Fitting a minibinder to a GAF domain-containing protein

How do you cover a surface that is both greasy and charged? This site on a GAF domain-containing protein mixes leucines and aromatic rings with arginines, acidic side chains and exposed backbone. A binder has to bury the oily parts without stranding polar groups away from water.

The target sequence: MFDVNEVVGELQGLREEGYLSDALLRRAVRSIFSSEERFDWVGIYLLRSEENVLWLHNYLGDPTPHATIPVGEGVCGMAVANNENINVPDVTQNDNYLSCSPKVKSEMVVLIRGNDQIFGQIDIDSHQDAAFTDEDLAALEEVAEKLAEQMVQELTL

The starting minibinder, 64 residues long: PSLFANYLLYRFYYYDEDGEKIRNDDEDDDDFMTLEEFQEIKAKGPSSFKEFLEAFEKLKEEQR

Backbone model:
Amino acid sequence: MFDVNEVVGELQGLREEGYLSDALLRRAVRSIFSSEERFDWVGIYLLRSEENVLWLHNYLGDPTPHATIPVGEGVCGMAVANNENINVPDVTQNDNYLSCSPKVKSEMVVLIRGNDQIFGQIDIDSHQDAAFTDEDLAALEEVAEKLAEQMVQELTL
Amino acid sequence: PSLFANYLLYRFYYYDEDGEKIRNDDEDDDDFMTLEEFQEIKAKGPSSFKEFLEAFEKLKEEQR
């Protein structure tokens, strides 16, 4: 079971040790991916707003051909374009889905937002239909908020 | 983009279709930059991102 308080606590602990977002982003992917068997791919994309492109920072799961995703393309690009989290219970019913693997059946995207800007997103794929619940969304939003808290602090660097 | 923003992009990697990690260089996940290290390197005034990375690598070697 996904223990959001434990993950957020791990991220806060890294901040208290002086680490920056690179470490937090990688720890978040590892902790989320290992928390549930239904999370078959977990990655974080970072937004390069000047280029309107998402760049894959790190991931766990099967390889993906999508190291970059233009804003407005795919579920990930549409989440940024609309400034909305997206839960896709059936990827075959989504005309905007970018195929990573034929095994993927559902996808959830949770934006990392702070200081009135989008820093990036948490992207999760599952081989199960409708794998993601509103509780998953709420938990991932808490993780994204902790990541955003660190990334806002980094705007001065 | 800022030095740290460029560093985040430099740190990205992914696994190819054969499961092989793809980056410009192989780095251990334990080589994370701290705020103190970033500020120390920035205070040295590197003139390029390459000099920034070289300074970070040297700093990590000195800590061993």

All structures and effects on binding here are computed rather than measured. Each mutant is built on, and compared with, the best design so far, called the template. Residues belong to the binder unless marked as the target's.

Mutant 1. If we swap in Leu9→Asp and Arg11→Met, does the binder hold on any differently? Result: yes, it is predicted to lose hold. Both sit in the first helix. Position 9 trades packing against target Arg48 and Trp55 for a salt bridge to that arginine, while position 11 loses its salt bridge to target Asp22. The binder also shifts, and neither swap can be blamed alone.

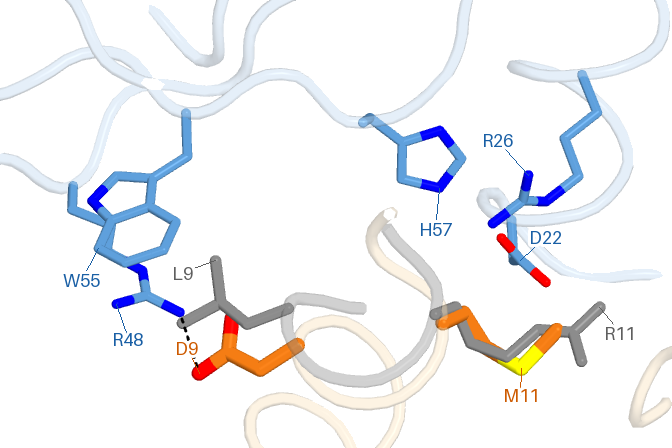
Arg11→Met and Leu9→Asp near target Asp22, Arg26, Arg48 and Trp55, with old side chains gray, new ones orange and target residues blue. These views use one predicted model apiece and draw its polar contacts as dashes; only those that persist from model to model count as bonds in the text.

Mutant 2. Do Leu9→Ala and Leu35→Ala make a stronger binder than the template? Result: no, the two are equivalent in the prediction. Ala9 only grazes target Arg48. Ala35, in the second helix, gives up target Leu20 and Leu157 but keeps its backbone hydrogen bond to target Gly18. Neither of the binder's leucines seems essential here.

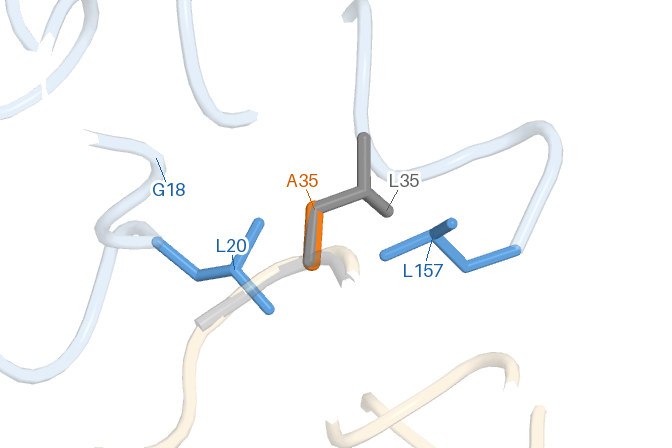
Leu35→Ala beside target Gly18, Leu20 and Leu157.

Mutant 3. Are Phe4→Tyr and Leu35→Ile a help, a hindrance or neither? Result: a predicted help, and this becomes the template. In the first helix, Tyr4 keeps the ring's contacts with target Leu20, Glu154 and Leu157 and adds hydrogen bonds to target Ser21, Asp22 and Leu157. Ile35 adds packing against target Gly18, and Tyr13 and Tyr15 gain contacts with target Tyr59. The new hydroxyl plausibly satisfies the polar rim of an oily patch, though either swap may contribute.

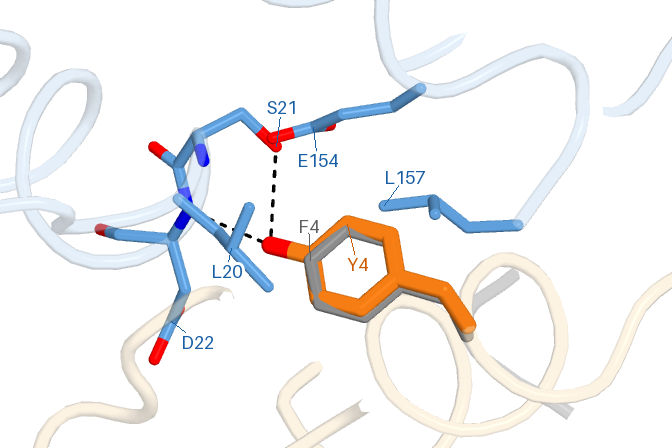
Phe4→Tyr among target Leu20, Ser21, Asp22, Glu154 and Leu157.

Mutant 4. Do Arg23→Phe and Asn24→Ile improve binding? Result: no, modelled binding gets worse. These positions, in the second strand and the following loop, make no lasting contact with the target before or after. Tyr13 and Tyr15 on the first strand lose contacts with target Tyr59, so the cost may be indirect.

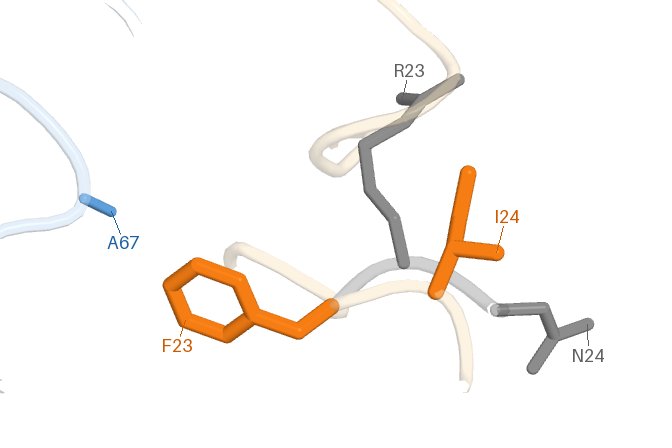
Arg23→Phe and Asn24→Ile, shown with target Ala67.

Mutant 5. Do Ser2→Leu, Tyr4→Arg and Leu9→Glu reduce binding? Result: yes, predicted binding falls sharply. The binder moves, and none of the new residues settles against the target. Gone are Ser2's hydrogen bond to the backbone of target Leu157, Leu9's contact with target Arg48 and the whole Tyr4 network. Losing the ring is a likely cause, but it is not isolated.

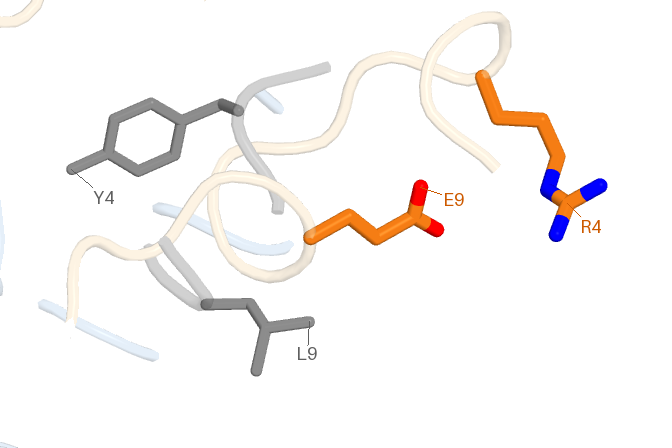
Tyr4→Arg and Leu9→Glu, with the old binder laid onto the new pose.

Mutant 6. With Phe12→Ser, Glu27→Asp and Asp29→Ile, does the binder's grip change? Result: yes, it is expected to hold on better, and all three swaps carry forward. Position 12, at the end of the first helix, gives up its packing against target Trp55. In the loop, two marginal contacts become steady ones: Asp27 forms a salt bridge with target Arg30, and Ile29 rests against target Tyr19. A charge pair and a hydrophobic contact may outweigh the lost ring.

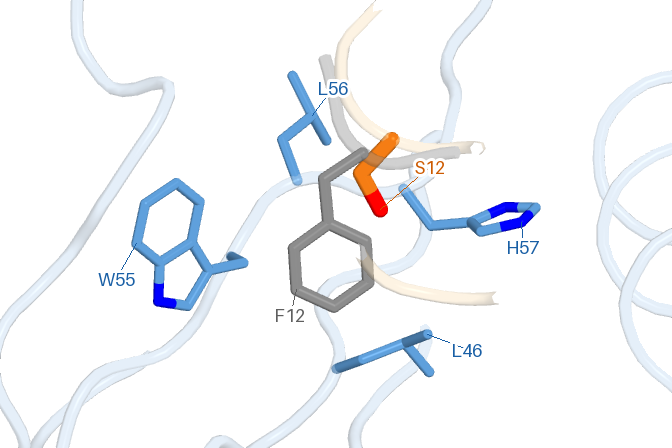
Phe12→Ser near target Leu46, Trp55, Leu56 and His57.

Mutant 7. Is the Ser12→Arg, Ile29→Asp mutant a stronger binder than the template? Result: no, it is predicted to be weaker. Arg12 reaches target Trp55, but Asp29 lets go of target Tyr19. That fits a preference for a hydrophobic side chain at 29, although the bulky arginine could carry its own cost.

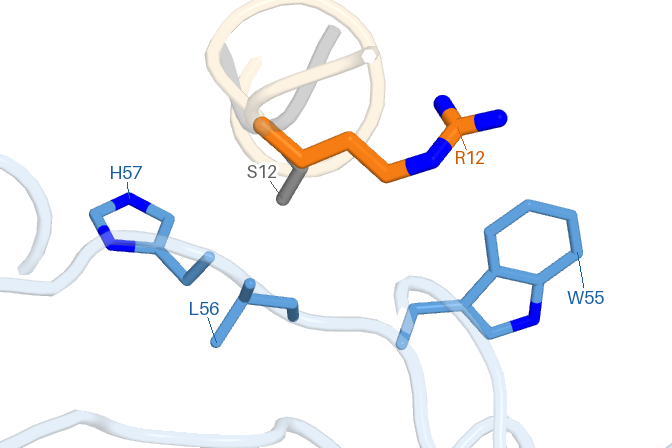
Ser12→Arg beside target Trp55, Leu56 and His57.

Mutant 8. What is the verdict on Leu9→Glu with Arg23→Phe: help, hindrance or neither? Result: a help to computed binding, giving a new template. Glu9 stays against target Trp55 and adds a salt bridge to target Arg48. Where Arg23 met only target Tyr59, Phe23 covers target Leu56, Tyr59 and Ala67. Ser12 also gains hydrogen bonds to the backbone of target Leu56 and His57. Both swaps appeared earlier in losing mutants without making these contacts, so their value probably depends on the surrounding residues.

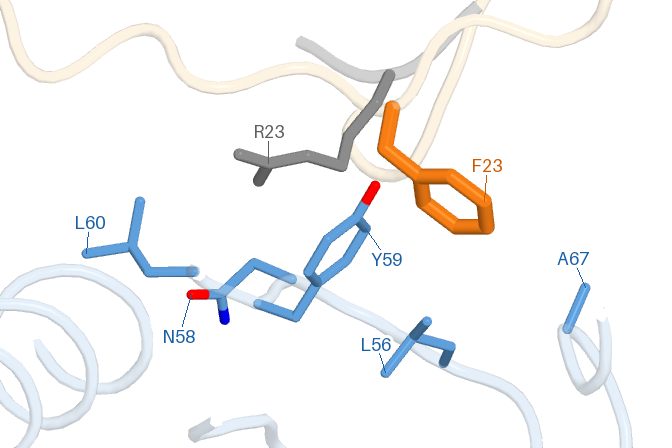
Arg23→Phe near target Leu56, Tyr59 and Ala67.

Mutant 9. Does Leu8→Val with Asn24→Tyr improve binding? Result: no, it worsens predicted binding. Leu8, in the first helix, lies against target Asp22 and Trp55, which the shorter valine hardly reaches. Tyr4 and Ser12 lose hydrogen bonds too. Position 24 keeps its backbone bond to target Arg26, so suspicion falls mainly on the valine.

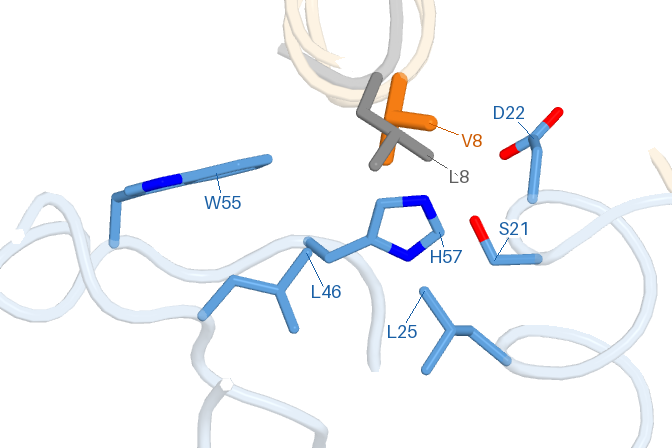
Leu8→Val among target Asp22, Leu46, Trp55 and His57.

Mutant 10. Do Tyr4→Phe and Glu9→Leu reduce binding? Result: yes, modelled binding drops. Restoring these starting residues preserves much of the packing but removes the hydrogen bonds to target Ser21 and Asp22 and the salt bridge to target Arg48. Position 4 also loses target Leu157. Hydrophobic contact alone appears to leave useful polar partners unused.

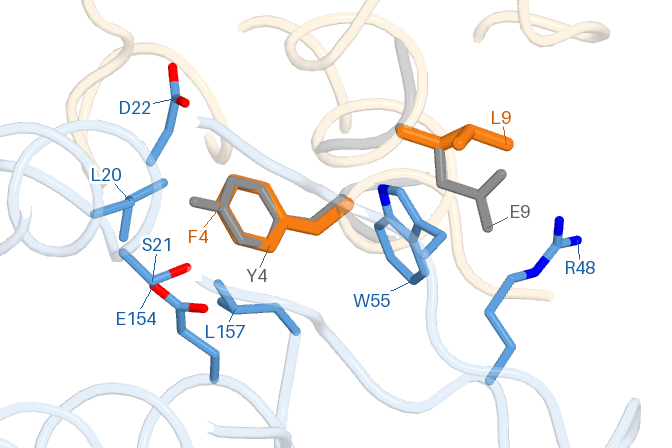
Tyr4→Phe and Glu9→Leu with target Leu20, Ser21, Asp22, Arg48 and Trp55.

Mutant 11. If we swap in Glu9→Thr, Ser12→Ala and Asp25→Glu, does the hold change? Result: yes, it is predicted to loosen. Thr9 offers target Arg48 a hydrogen bond in place of a salt bridge. Ala12, lacking a hydroxyl, loses the bonds to the target backbone and the contact with target Trp55. Loop position 25 only brushes target Arg26 either way, making the helix swaps the likelier causes.

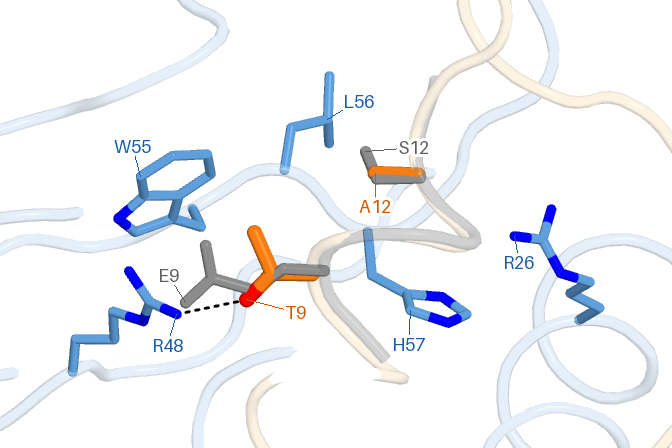
Ser12→Ala and Glu9→Thr near target Arg48, Trp55, Leu56 and His57.

Mutant 12. Do Leu8→Ser and Met33→Ile give a stronger binder? Result: no, a weaker one in the prediction. Ser8 finds a hydrogen bond to target His57 but abandons target Asp22 and Trp55. In the loop, Met33 both lies against target Leu20 and pairs with its backbone, while Ile33 makes only glancing contact. Branching close to the backbone may hinder that pairing.

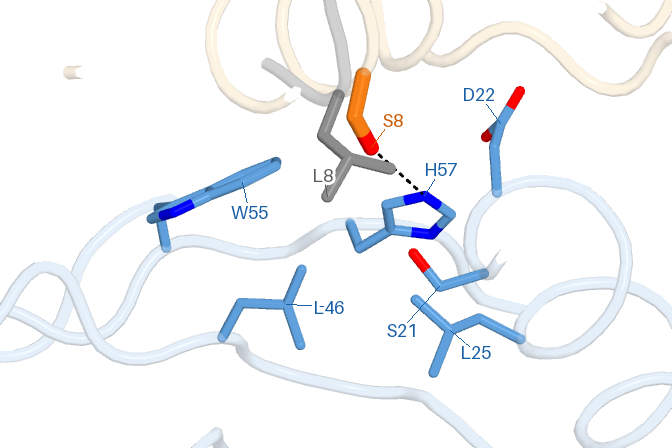
Leu8→Ser among target Asp22, Leu46, Trp55 and His57.

Mutant 13. Do Asn24→Asp and Phe32→Val help, hinder or do neither? Result: they are a large hindrance to predicted binding. From the loop, Phe32 spans target Tyr19, Asp22, Ala23 and Arg26, whereas valine reaches only target Tyr19 and Ala23. Position 24 loses its backbone bond to target Arg26, and the binder shifts. Releasing that arginine from two sides may unseat the loop.

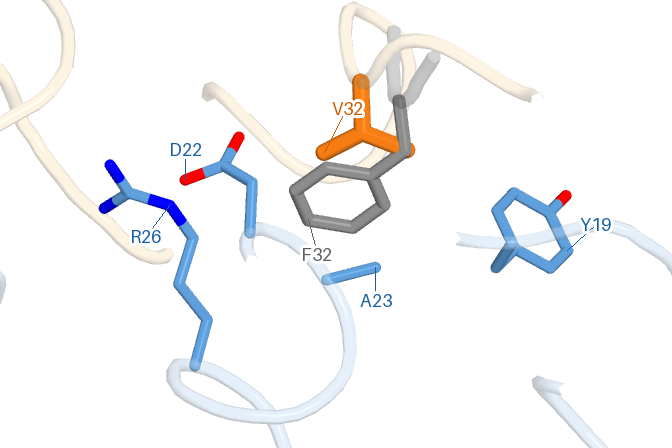
Phe32→Val beside target Tyr19, Asp22, Ala23 and Arg26.

Mutant 14. Do Phe23→Met and Phe32→Tyr improve binding? Result: no, computed binding is worse. Met23 loses target Ala67, Tyr32 loses target Asp22, and Ser12's bonds to the target backbone disappear. Both swaps are chemically modest, which suggests that at least one of these spots fits phenylalanine closely.

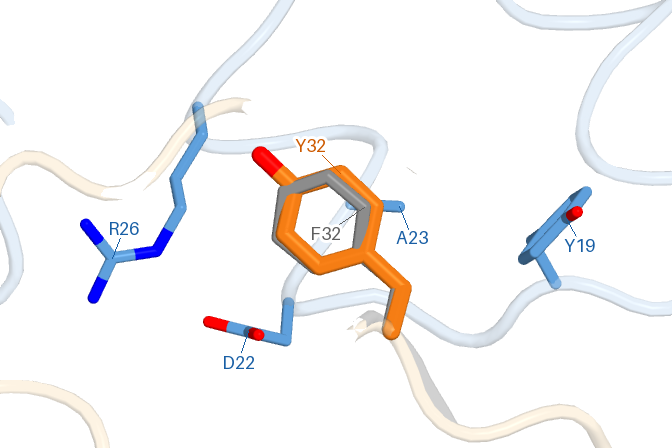
Phe32→Tyr beside target Tyr19, Asp22, Ala23 and Arg26.

Mutant 15. Do Phe23→Tyr, Phe32→Leu and Met33→Ile reduce binding? Result: yes, they are predicted to reduce it. Tyr23 misses target Ala67, Leu32 misses target Asp22 and Arg26, and Ile33 drops the backbone pairing with target Leu20. Ser12 again loses its hydrogen bonds. Each swap removes something, so the cost may be shared.

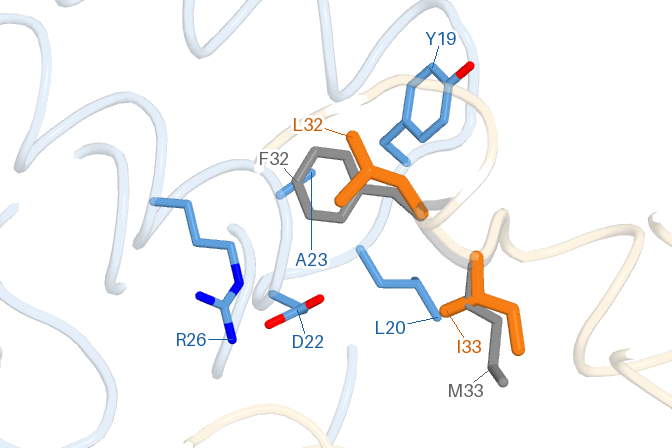
Phe32→Leu and Met33→Ile with target Tyr19, Leu20, Asp22, Ala23 and Arg26.

Mutant 16. With Arg11→His and Phe38→Leu, does the binder hold on any differently? Result: not really; the modelled hold is about the same, and the template stays. His11 replaces the salt bridge to target Asp22 with a hydrogen bond. It loses the backbone bond to target Arg26 but also ends a close approach of like charges there, which may compensate. Leu38, in the second helix, keeps target Leu157 and adds target Leu20.

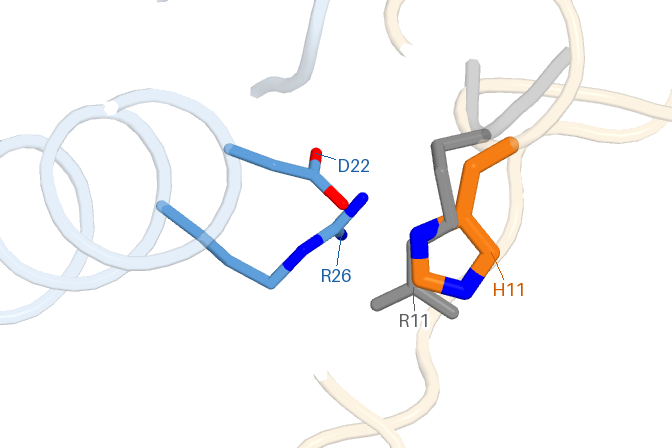
Arg11→His near target Asp22 and Arg26.

Mutant 17. Is a binder with Asp27→Tyr, Phe32→Val and Phe38→His stronger than the template? Result: no, it is expected to be weaker. Tyr27 leans on target Arg26 but forfeits the salt bridge to target Arg30, and Val32 retains only target Tyr19. His38 still meets target Leu157, so the loop swaps look more responsible.

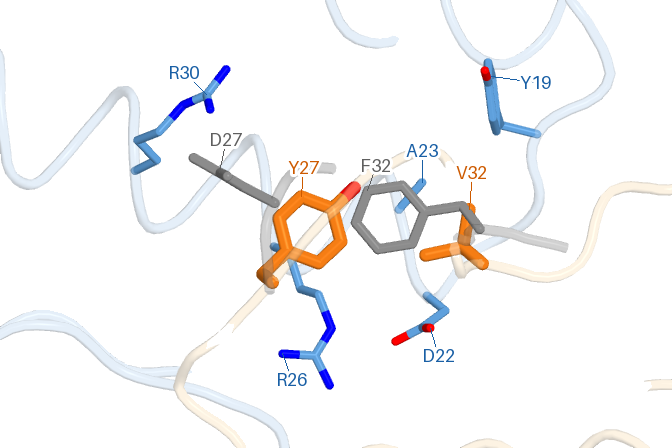
Phe32→Val and Asp27→Tyr with target Tyr19, Asp22, Ala23, Arg26 and Arg30.

Mutant 18. Are Asn24→Ile, Ile35→Lys and Leu53→Phe a help, a hindrance or neither? Result: neither, really, in the prediction, and they are not kept. Positions 24 and 35 retain their backbone bonds to target Arg26 and Gly18, respectively, which may explain the tolerance. Lys35 still lies against target Leu20 but leaves target Leu157. Position 53, in the third helix, has no steady contact in either form.

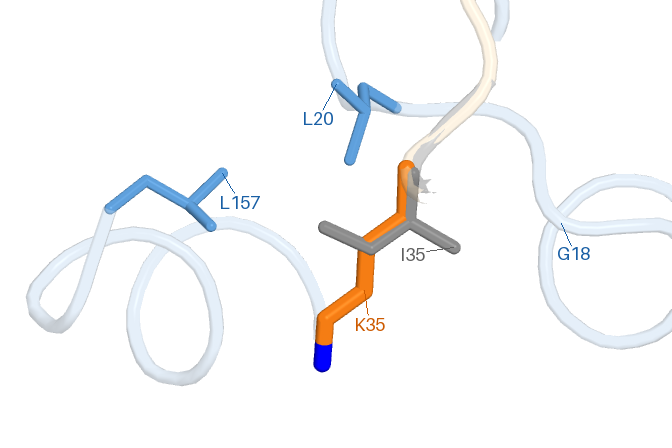
Ile35→Lys beside target Gly18, Leu20 and Leu157.

Mutant 19. Does Phe23→Tyr with Ile29→Asn improve binding? Result: no, predicted binding gets worse. Tyr23 keeps target Leu56 and Tyr59 but again loses target Ala67, and Asn29 comes away from target Tyr19. Both swaps add polarity where the target seems to favor plain hydrocarbon.

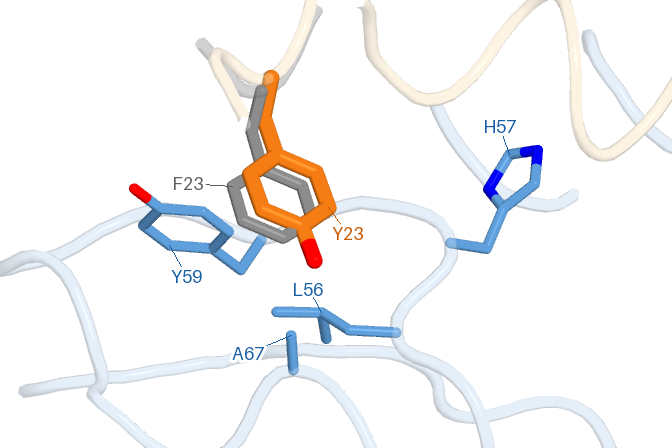
Phe23→Tyr near target Leu56, His57, Tyr59 and Ala67.

The best design overall is mutant 8, predicted to bind far better than the start. It carries Phe4→Tyr, Leu9→Glu, Phe12→Ser, Arg23→Phe, Glu27→Asp, Asp29→Ile and Leu35→Ile.

Its sequence: PSLYANYLEYRSYYYDEDGEKIFNDDDDIDDFMTIEEFQEIKAKGPSSFKEFLEAFEKLKEEQR

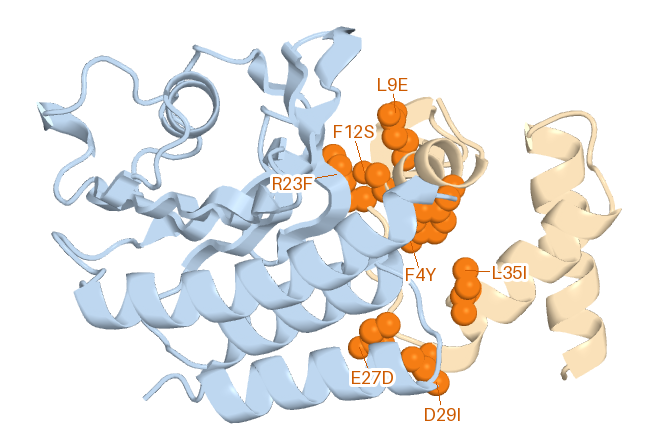
The final complex, with the target pale blue, the binder pale orange and side chains that differ from the start as orange spheres.

So what does this target want? Because the swaps come in groups, preferences at single positions are inferences. Along the first helix, the predictions favor packing combined with matched polar groups: tyrosine at 4 against target Leu20, Ser21 and Asp22, leucine at 8 against target Trp55, glutamate at 9 for target Arg48, and serine at 12 for the backbone of target Leu56 and His57.

Further along, they favor phenylalanine at 23 over target Leu56, Tyr59 and Ala67, and another at 32 spanning target Tyr19 to Arg26. Aspartate at 27 pairs with target Arg30, isoleucine at 29 covers target Tyr19, and methionine at 33 lies along target Leu20. Positions 11, 35 and 38 look more forgiving, as does 24 when its backbone bond survives.

The predictions argue against shrinking the side chains at 8 or 32, replacing either of those phenylalanines even with tyrosine, making 29 polar, putting isoleucine at 33, or stripping the hydroxyls from 4 and 12.